# Substitutions in a minibinder against a LytTR family regulator

The target was a LytTR family transcriptional regulator from Bacillota, possibly a single domain of the protein. Its binding site spanned helices, strands and loops, and mixed aromatic with basic side chains.

Target sequence: MDVRIQFIEDDKLGDDIEITVRAAERNKRAKKLLAALSNHSNQLTLSQLFQEKYHLNASRIILIMRDGRYVTAKTAEGDYTIKDALARVEELLDPAWFVRISQSEIINLKYLKKWDFVGGGIIKVKMEHDIVSYASRRYAKKIHEMFLKRRAKR

Starting minibinder, 65 residues: MKVEVQPNDDNYIIFLRKDDGILLDFTQAKSLEEAEEIKEVLEKNLEESPEKLMEKADKILERYQ

The two are predicted to dock like this:
Amino acid sequence: MDVRIQFIEDDKLGDDIEITVRAAERNKRAKKLLAALSNHSNQLTLSQLFQEKYHLNASRIILIMRDGRYVTAKTAEGDYTIKDALARVEELLDPAWFVRISQSEIINLKYLKKWDFVGGGIIKVKMEHDIVSYASRRYAKKIHEMFLKRRAKR
Amino acid sequence: MKVEVQPNDDNYIIFLRKDDGILLDFTQAKSLEEAEEIKEVLEKNLEESPEKLMEKADKILERYQ
């Protein structure tokens, strides 16, 4: 069982690196390799989130959730893991667009598709790319007030 | 650009979106009638910038508040 590695120069990529895994089938080894590459390449520090390059990546974040000691940022192209507290991540994001909806989740309003009242003061939040989350009663009142204040700030 | 009105509790949110669905801005009205007036005015003026559209929405809201 051999893994052959080839380096290909492609000026179109700029500073990006593209990894392609070719295999006859999606076996266990291929799946583990893909997971390892994705996990390693998607981990960001908080400072990287605000660099010019990663600032553009931050604008592509749909939703951020706490996952134990880590924070996962979901995008259309994949997930990124940030080794920091959700509150610290929240402080560095644009509050006009990034809104805390629970103790564990922040959404980017730019990707908000719909929100539904589903009873008990809970709001079902539908985001782009079929991502669904829920805002608790406590946060639902704050979100409603934010919509009112946003109008005033214009 | 597209304009969409959605209920939000006792109010109505007016969303201003790019054609691909990305939200550019939003505001809120207390009645469906007011929200639909805003939607109609914005839809007739989509060649203007998002900032100018939201100014028009705010002026409508001020008239009825």

All structures and outcomes described here were computed, and none was tested experimentally. Each mutant was made from the best design so far, the incumbent, and compared with it.

## N8F

Binder N8, in the first strand, hydrogen-bonded to target W115 and lay against F117. With N8F, the binder was predicted to outperform the starting design, and it became the incumbent.

The new ring contacted target W115, F117, I123, I143, H144 and F147, while binder Q28 gained a hydrogen bond to target H144. Filling this largely hydrophobic pocket probably more than repaid the lost bond to W115.

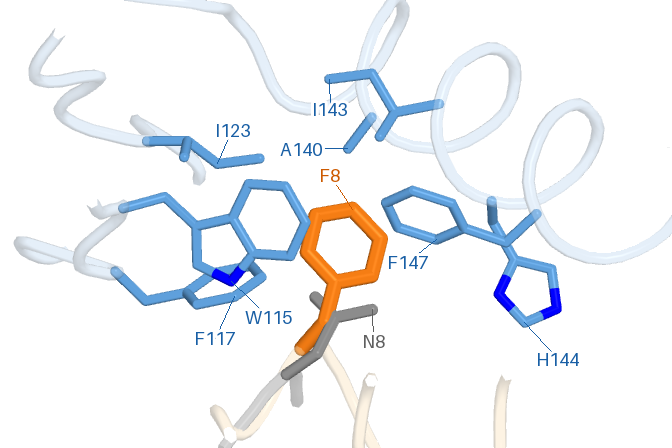
N8F among target W115, F117, H144 and F147, with the old side chain gray, the new one orange and target residues blue. Here and below, any dashes link polar atoms that lie close in one sampled model; a bond that most other predictions lack is treated as absent in the text.

## F15W + R17F + I22V

In the binder's second strand, F15 touched target L112 and W115, and R17 hydrogen-bonded to the backbone of target L112 and K113. Binder loop residue I22 met target Y111. Under F15W + R17F + I22V, predicted affinity fell sharply, and the incumbent stayed.

No reliable bound arrangement emerged. Phenylalanine cannot reproduce arginine's hydrogen bonds, a plausible cause that could not be separated from the other substitutions.

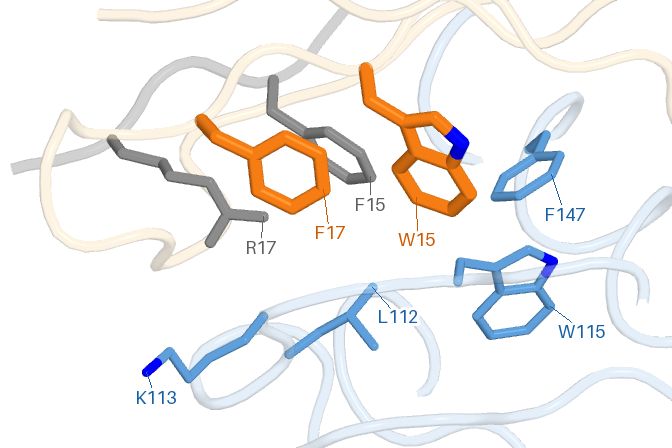
F15W and R17F with target L112, K113 and W115.

## F8Q + D9M + F15T

Binder F8 occupied the hydrophobic pocket, loop residue D9 grazed target F117, and binder F15 met target L112 and W115. F8Q + D9M + F15T appeared to impair modelled binding severely and was discarded.

The mutant could not be placed with confidence. Exchanging two aromatic rings for polar groups may have removed too much nonpolar surface.

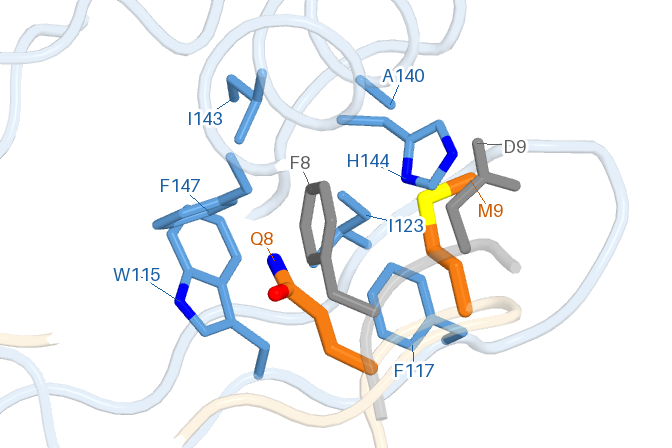
F8Q and D9M with target W115, F117 and H144.

## D9R + R17A + Q28M

Binder D9 bordered target F117, and binder R17 held the target backbone. Q28, in the binder's third strand, bonded to target H144 and touched F147. D9R + R17A + Q28M made predicted binding much weaker, so the incumbent remained.

The complex was too uncertain to interpret. Losing the arginine was again a possible cause, although no substitution was isolated.

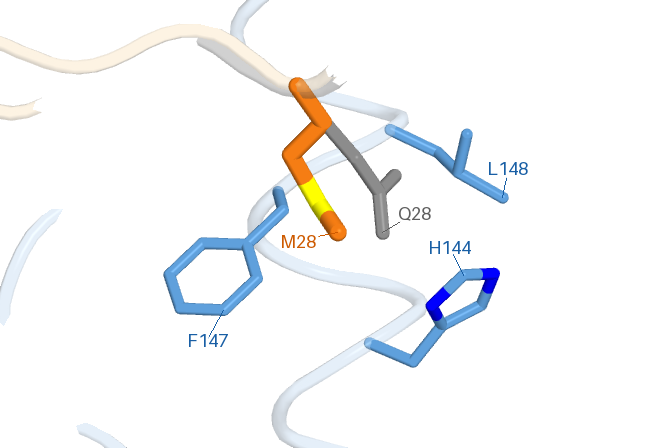
Q28M, overlaid on the incumbent's pose, with target H144, F147 and L148.

## E4M + Q6F + I22Q

In the binder's first strand, E4 brushed target K113, while Q6 bonded to the backbone of target K113 and W115 and touched K114. Binder I22 rested on target Y111. Given E4M + Q6F + I22Q, the binder was expected to bind far worse, and the mutant was dropped.

No convincing complex formed. The loss may have reflected missing hydrogen bonds at position 6, a more polar position 22, or both.

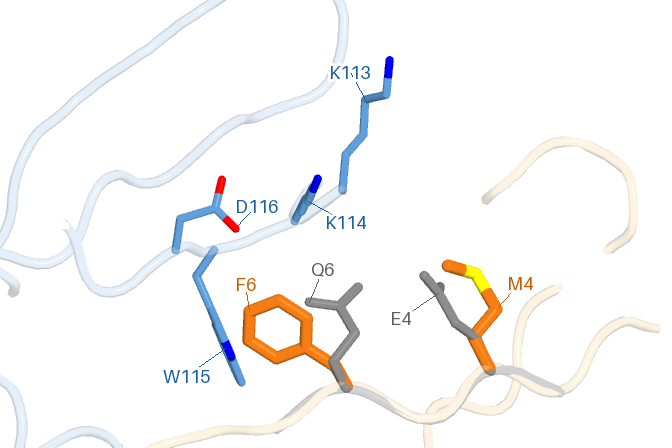
Q6F and E4M, overlaid on the incumbent's pose, with target K113, K114 and W115.

## Q28A

Binder Q28 still bonded to target H144 and lay against F147. The predicted outcome of Q28A was improved engagement, and the substitution was carried forward.

Alanine touched target L148. Binder T27 gained a hydrogen bond to target R154, and binder D58 reached target R151. A nonpolar group probably suited this helical surface better than an amide and let the neighbouring residues settle.

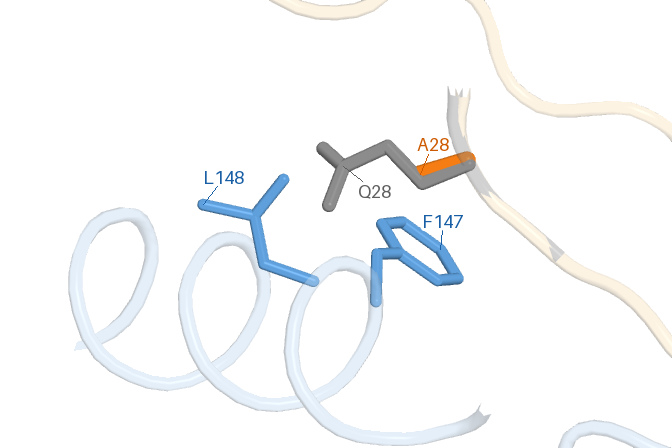
Q28A with target F147 and L148, the earlier binder overlaid on the new pose.

## D25P

Binder D25, in the third strand, formed salt bridges with target R150 and R154. With D25P, the binder was predicted to underperform the incumbent badly and was rejected.

Its position on the target became uncertain. Proline removes both the negative charge and a backbone amide hydrogen, so lost salt bridges or a distorted strand could have been responsible.

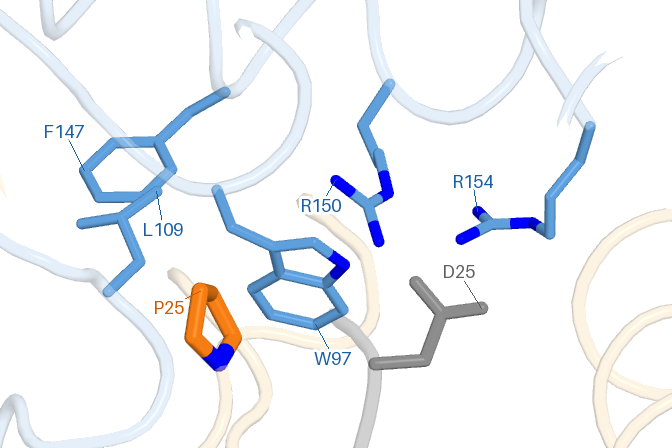
D25P, overlaid on the incumbent's pose, with target R150 and R154.

## L61M

Binder L61, in the second helix, leaned on target R151. Under L61M, computed affinity held roughly steady, and leucine was retained.

Methionine reached target R151 and R154. Elsewhere, binder A28 gained a backbone bond to R151 but left target L148, and binder T27 lost its bond to R154. These and other small exchanges apparently cancelled.

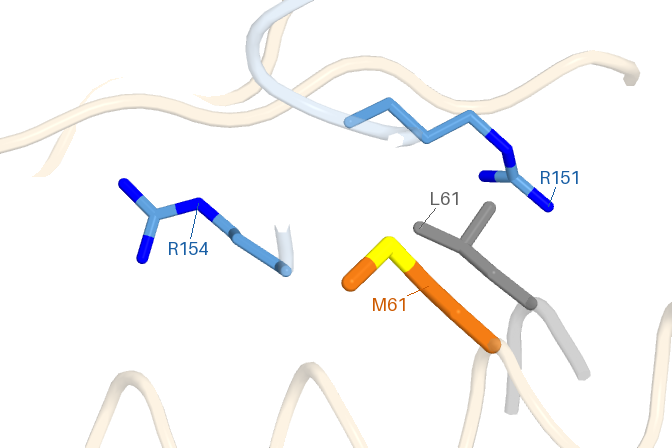
L61M with target R151 and R154.

## D9F + R17E + F26L

Binder D9 now touched target F117 and H144, and binder R17 held the target backbone. F26, in the binder's third strand, lay against target L109, F147 and R150, its backbone bonded to R154. D9F + R17E + F26L appeared to impair predicted binding greatly, and the incumbent stood.

No dependable pose was found. Glutamate cannot donate arginine's hydrogen bonds, and leucine offers less surface than phenylalanine, but the blame could not be apportioned.

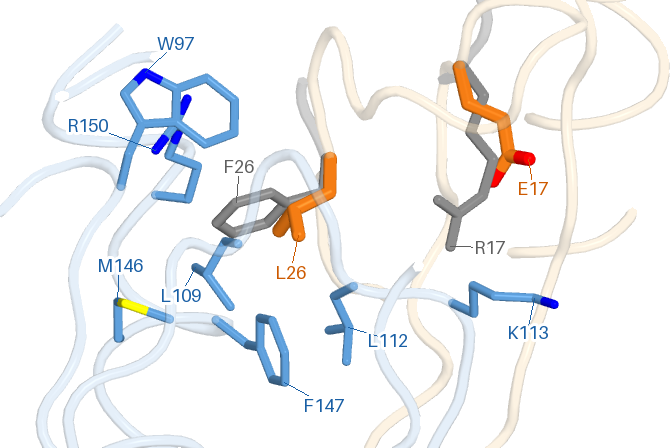
F26L and R17E, overlaid on the incumbent's pose, with target L109, L112, K113 and F147.

## R17Q + E55Q + D58E

Binder R17 bonded to target L112 and K113. In the binder's second helix, E55 had no consistent partner, while D58 touched target R151 and formed a salt bridge with R154. R17Q + E55Q + D58E made modelled binding much weaker and was not kept.

Neither glutamine engaged the target steadily, and E58 touched R154 without the salt bridge. Binder L23 and A28 lost target L109 and L148, respectively. Every replacement of R17 so far had accompanied a large loss, which suggested that its bonds mattered, though it had never changed alone.

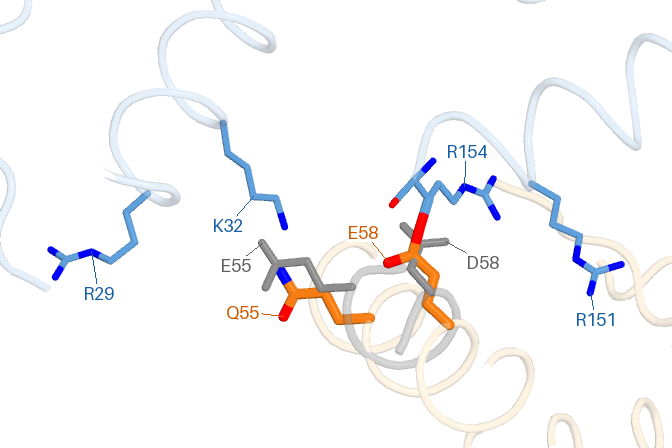
D58E and E55Q with target K32, R151 and R154.

## D20Y

Binder D20, in a loop, made only glancing contact with target E128. Given D20Y, the binder was expected to bind worse, and aspartate stayed.

Tyrosine found no stable partner. Binder F26 gained target M146, but binder A28 and D58 lost target L148 and R151, respectively. The local contacts did not explain the decline.

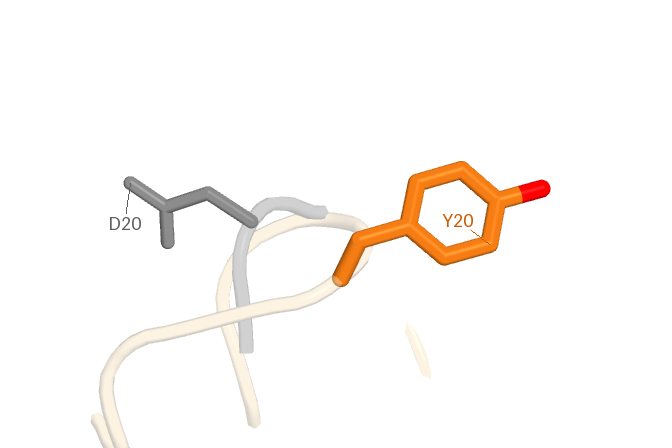
D20Y, with no target residue near enough to draw.

## F26Q

Binder F26 sat among target L109, F147 and R150. The computed outcome of F26Q was a large loss of engagement, leaving the incumbent in place.

The mutant had no well-defined bound position. This single substitution isolated position 26, where a polar amide presumably could not replace the ring's hydrophobic packing.

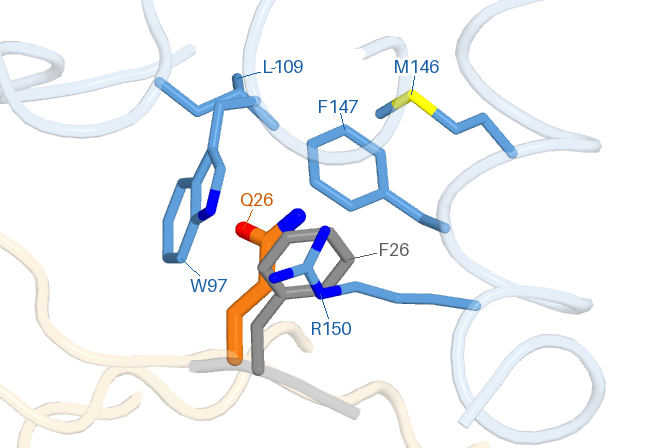
F26Q with target W97, L109, F147 and R150.

## D9F

Binder D9 lay against target F117 and H144. With D9F alone, the binder was predicted to outperform the incumbent and replaced it.

Phenylalanine kept those partners and added target A140, while binder Q6 gained packing against target W115. A ring probably suited the pocket's rim better than a carboxylate. The earlier loss with D9F + R17E + F26L therefore pointed toward R17E, F26L or both.

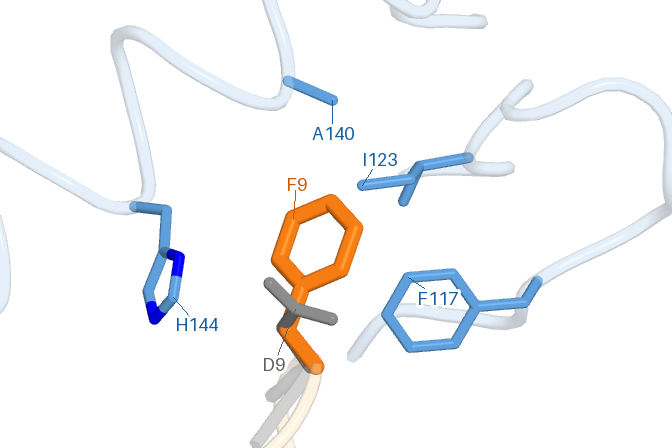
D9F with target F117, A140 and H144.

## N11S + D58Q + L61V

Binder N11, in the second strand, hydrogen-bonded to target H144. Binder D58 paired with target R154, and binder L61 touched target R151. Under N11S + D58Q + L61V, predicted affinity rose, and all three were carried forward.

Serine and valine preserved the earlier contacts, while glutamine lay against R154 without a salt bridge. The backbone of binder A28 bonded to R151, which binder K30 also met despite their like charges. Smaller side chains may have allowed a closer fit, but no single substitution could be credited.

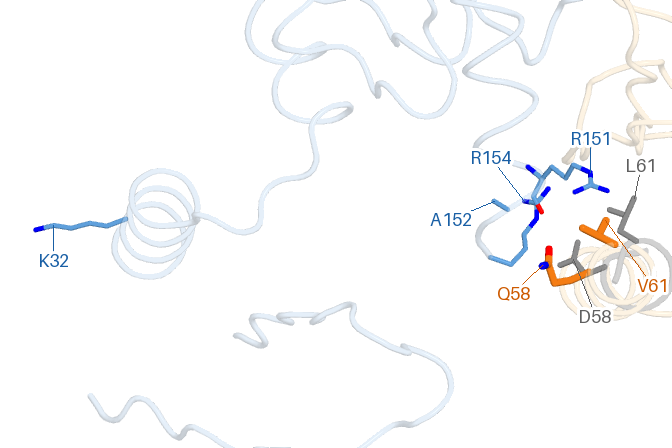
D58Q and L61V with target R151, A152 and R154.

## F15W + L24I + A28I

Binder F15 touched target W115. In the binder's third strand, L24 skimmed target W97, and A28 bonded through its backbone to target R151. F15W + L24I + A28I appeared to improve modelled binding, giving a new incumbent.

W15 met target L112, and I24 remained marginal. I28 kept the backbone bond and added packing against target F147, L148 and R151. Binder F9 gained target R137 and K141, although binder F8 lost target I123. Fuller nonpolar coverage at position 28 was a plausible but unisolated contributor. Tryptophan at position 15, earlier part of a large loss, was tolerated here.

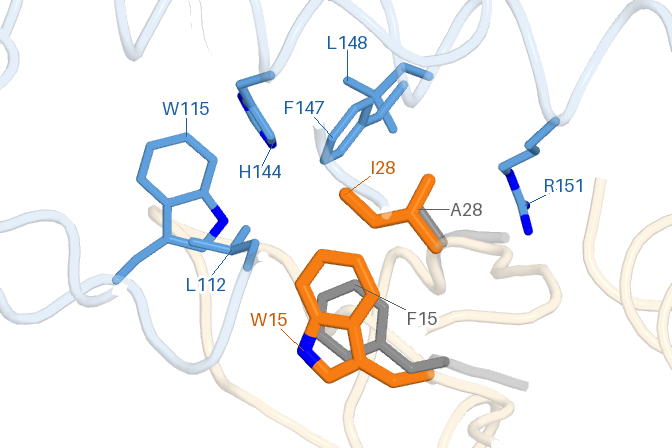
A28I and F15W with target L112, F147, L148 and R151.

## F26L + I28A + K30F

Binder F26 contacted target W97, L109, F147 and R150, and binder I28 covered target F147, L148 and R151. Binder loop residue K30 also touched L148 and R151. F26L + I28A + K30F made predicted binding much weaker and was rejected.

L26 lost W97 and L109, and A28 kept only its backbone bond. F30 retained lysine's partners without the like-charge pairing. Any benefit from that was probably outweighed by the packing lost at positions 26 and 28.

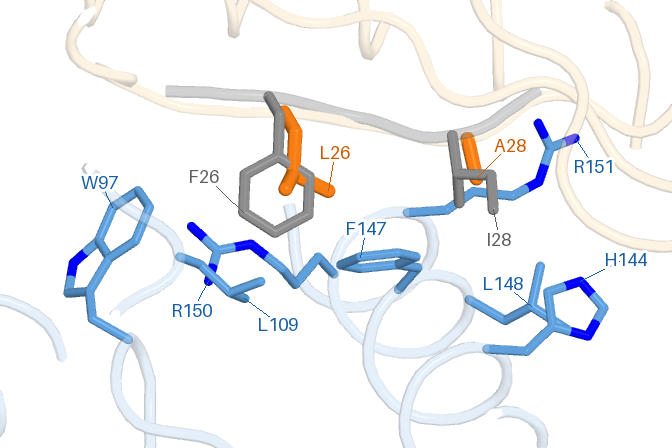
F26L and I28A with target W97, L109, F147 and L148.

## N8F + D9F + N11S + F15W + L24I + Q28I + D58Q + L61V

The best design combined these substitutions and was predicted to bind far better than the start, with a confidently modelled interface.

Final sequence: MKVEVQPFFDSYIIWLRKDDGILIDFTIAKSLEEAEEIKEVLEKNLEESPEKLMEKAQKIVERYQ

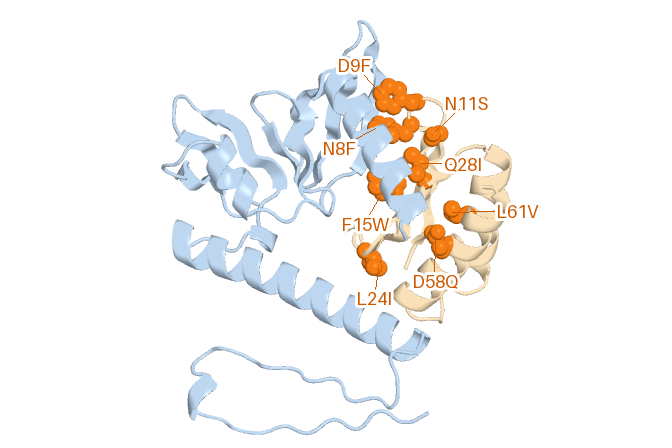
The final complex, with the target pale blue, the binder pale orange and side chains that differ from the start as orange spheres.

The predictions favoured hydrophobic side chains around target F117 and F147. The clearest evidence, from single substitutions, supported phenylalanine at binder positions 8, 9 and 26. At position 28, alanine surpassed glutamine, and isoleucine packed more widely in the best design. Binder I13, W15, I22 and L23 extended the nonpolar surface, though their separate contributions were not established.

Around this core, the favoured designs kept binder Q6 and R17 bonded to the target backbone, a hydrogen-bonding residue at position 11 facing target H144, and binder D25 paired with target R150 and R154. Position 58 did not require a charge, and position 61 accepted several nonpolar side chains. The predictions argued against proline at 25, glutamine at 26 and tyrosine at 20. Less directly, combined substitutions warned against replacing Q6 or R17, returning position 8 to a polar residue, or shrinking F26 and I28 together.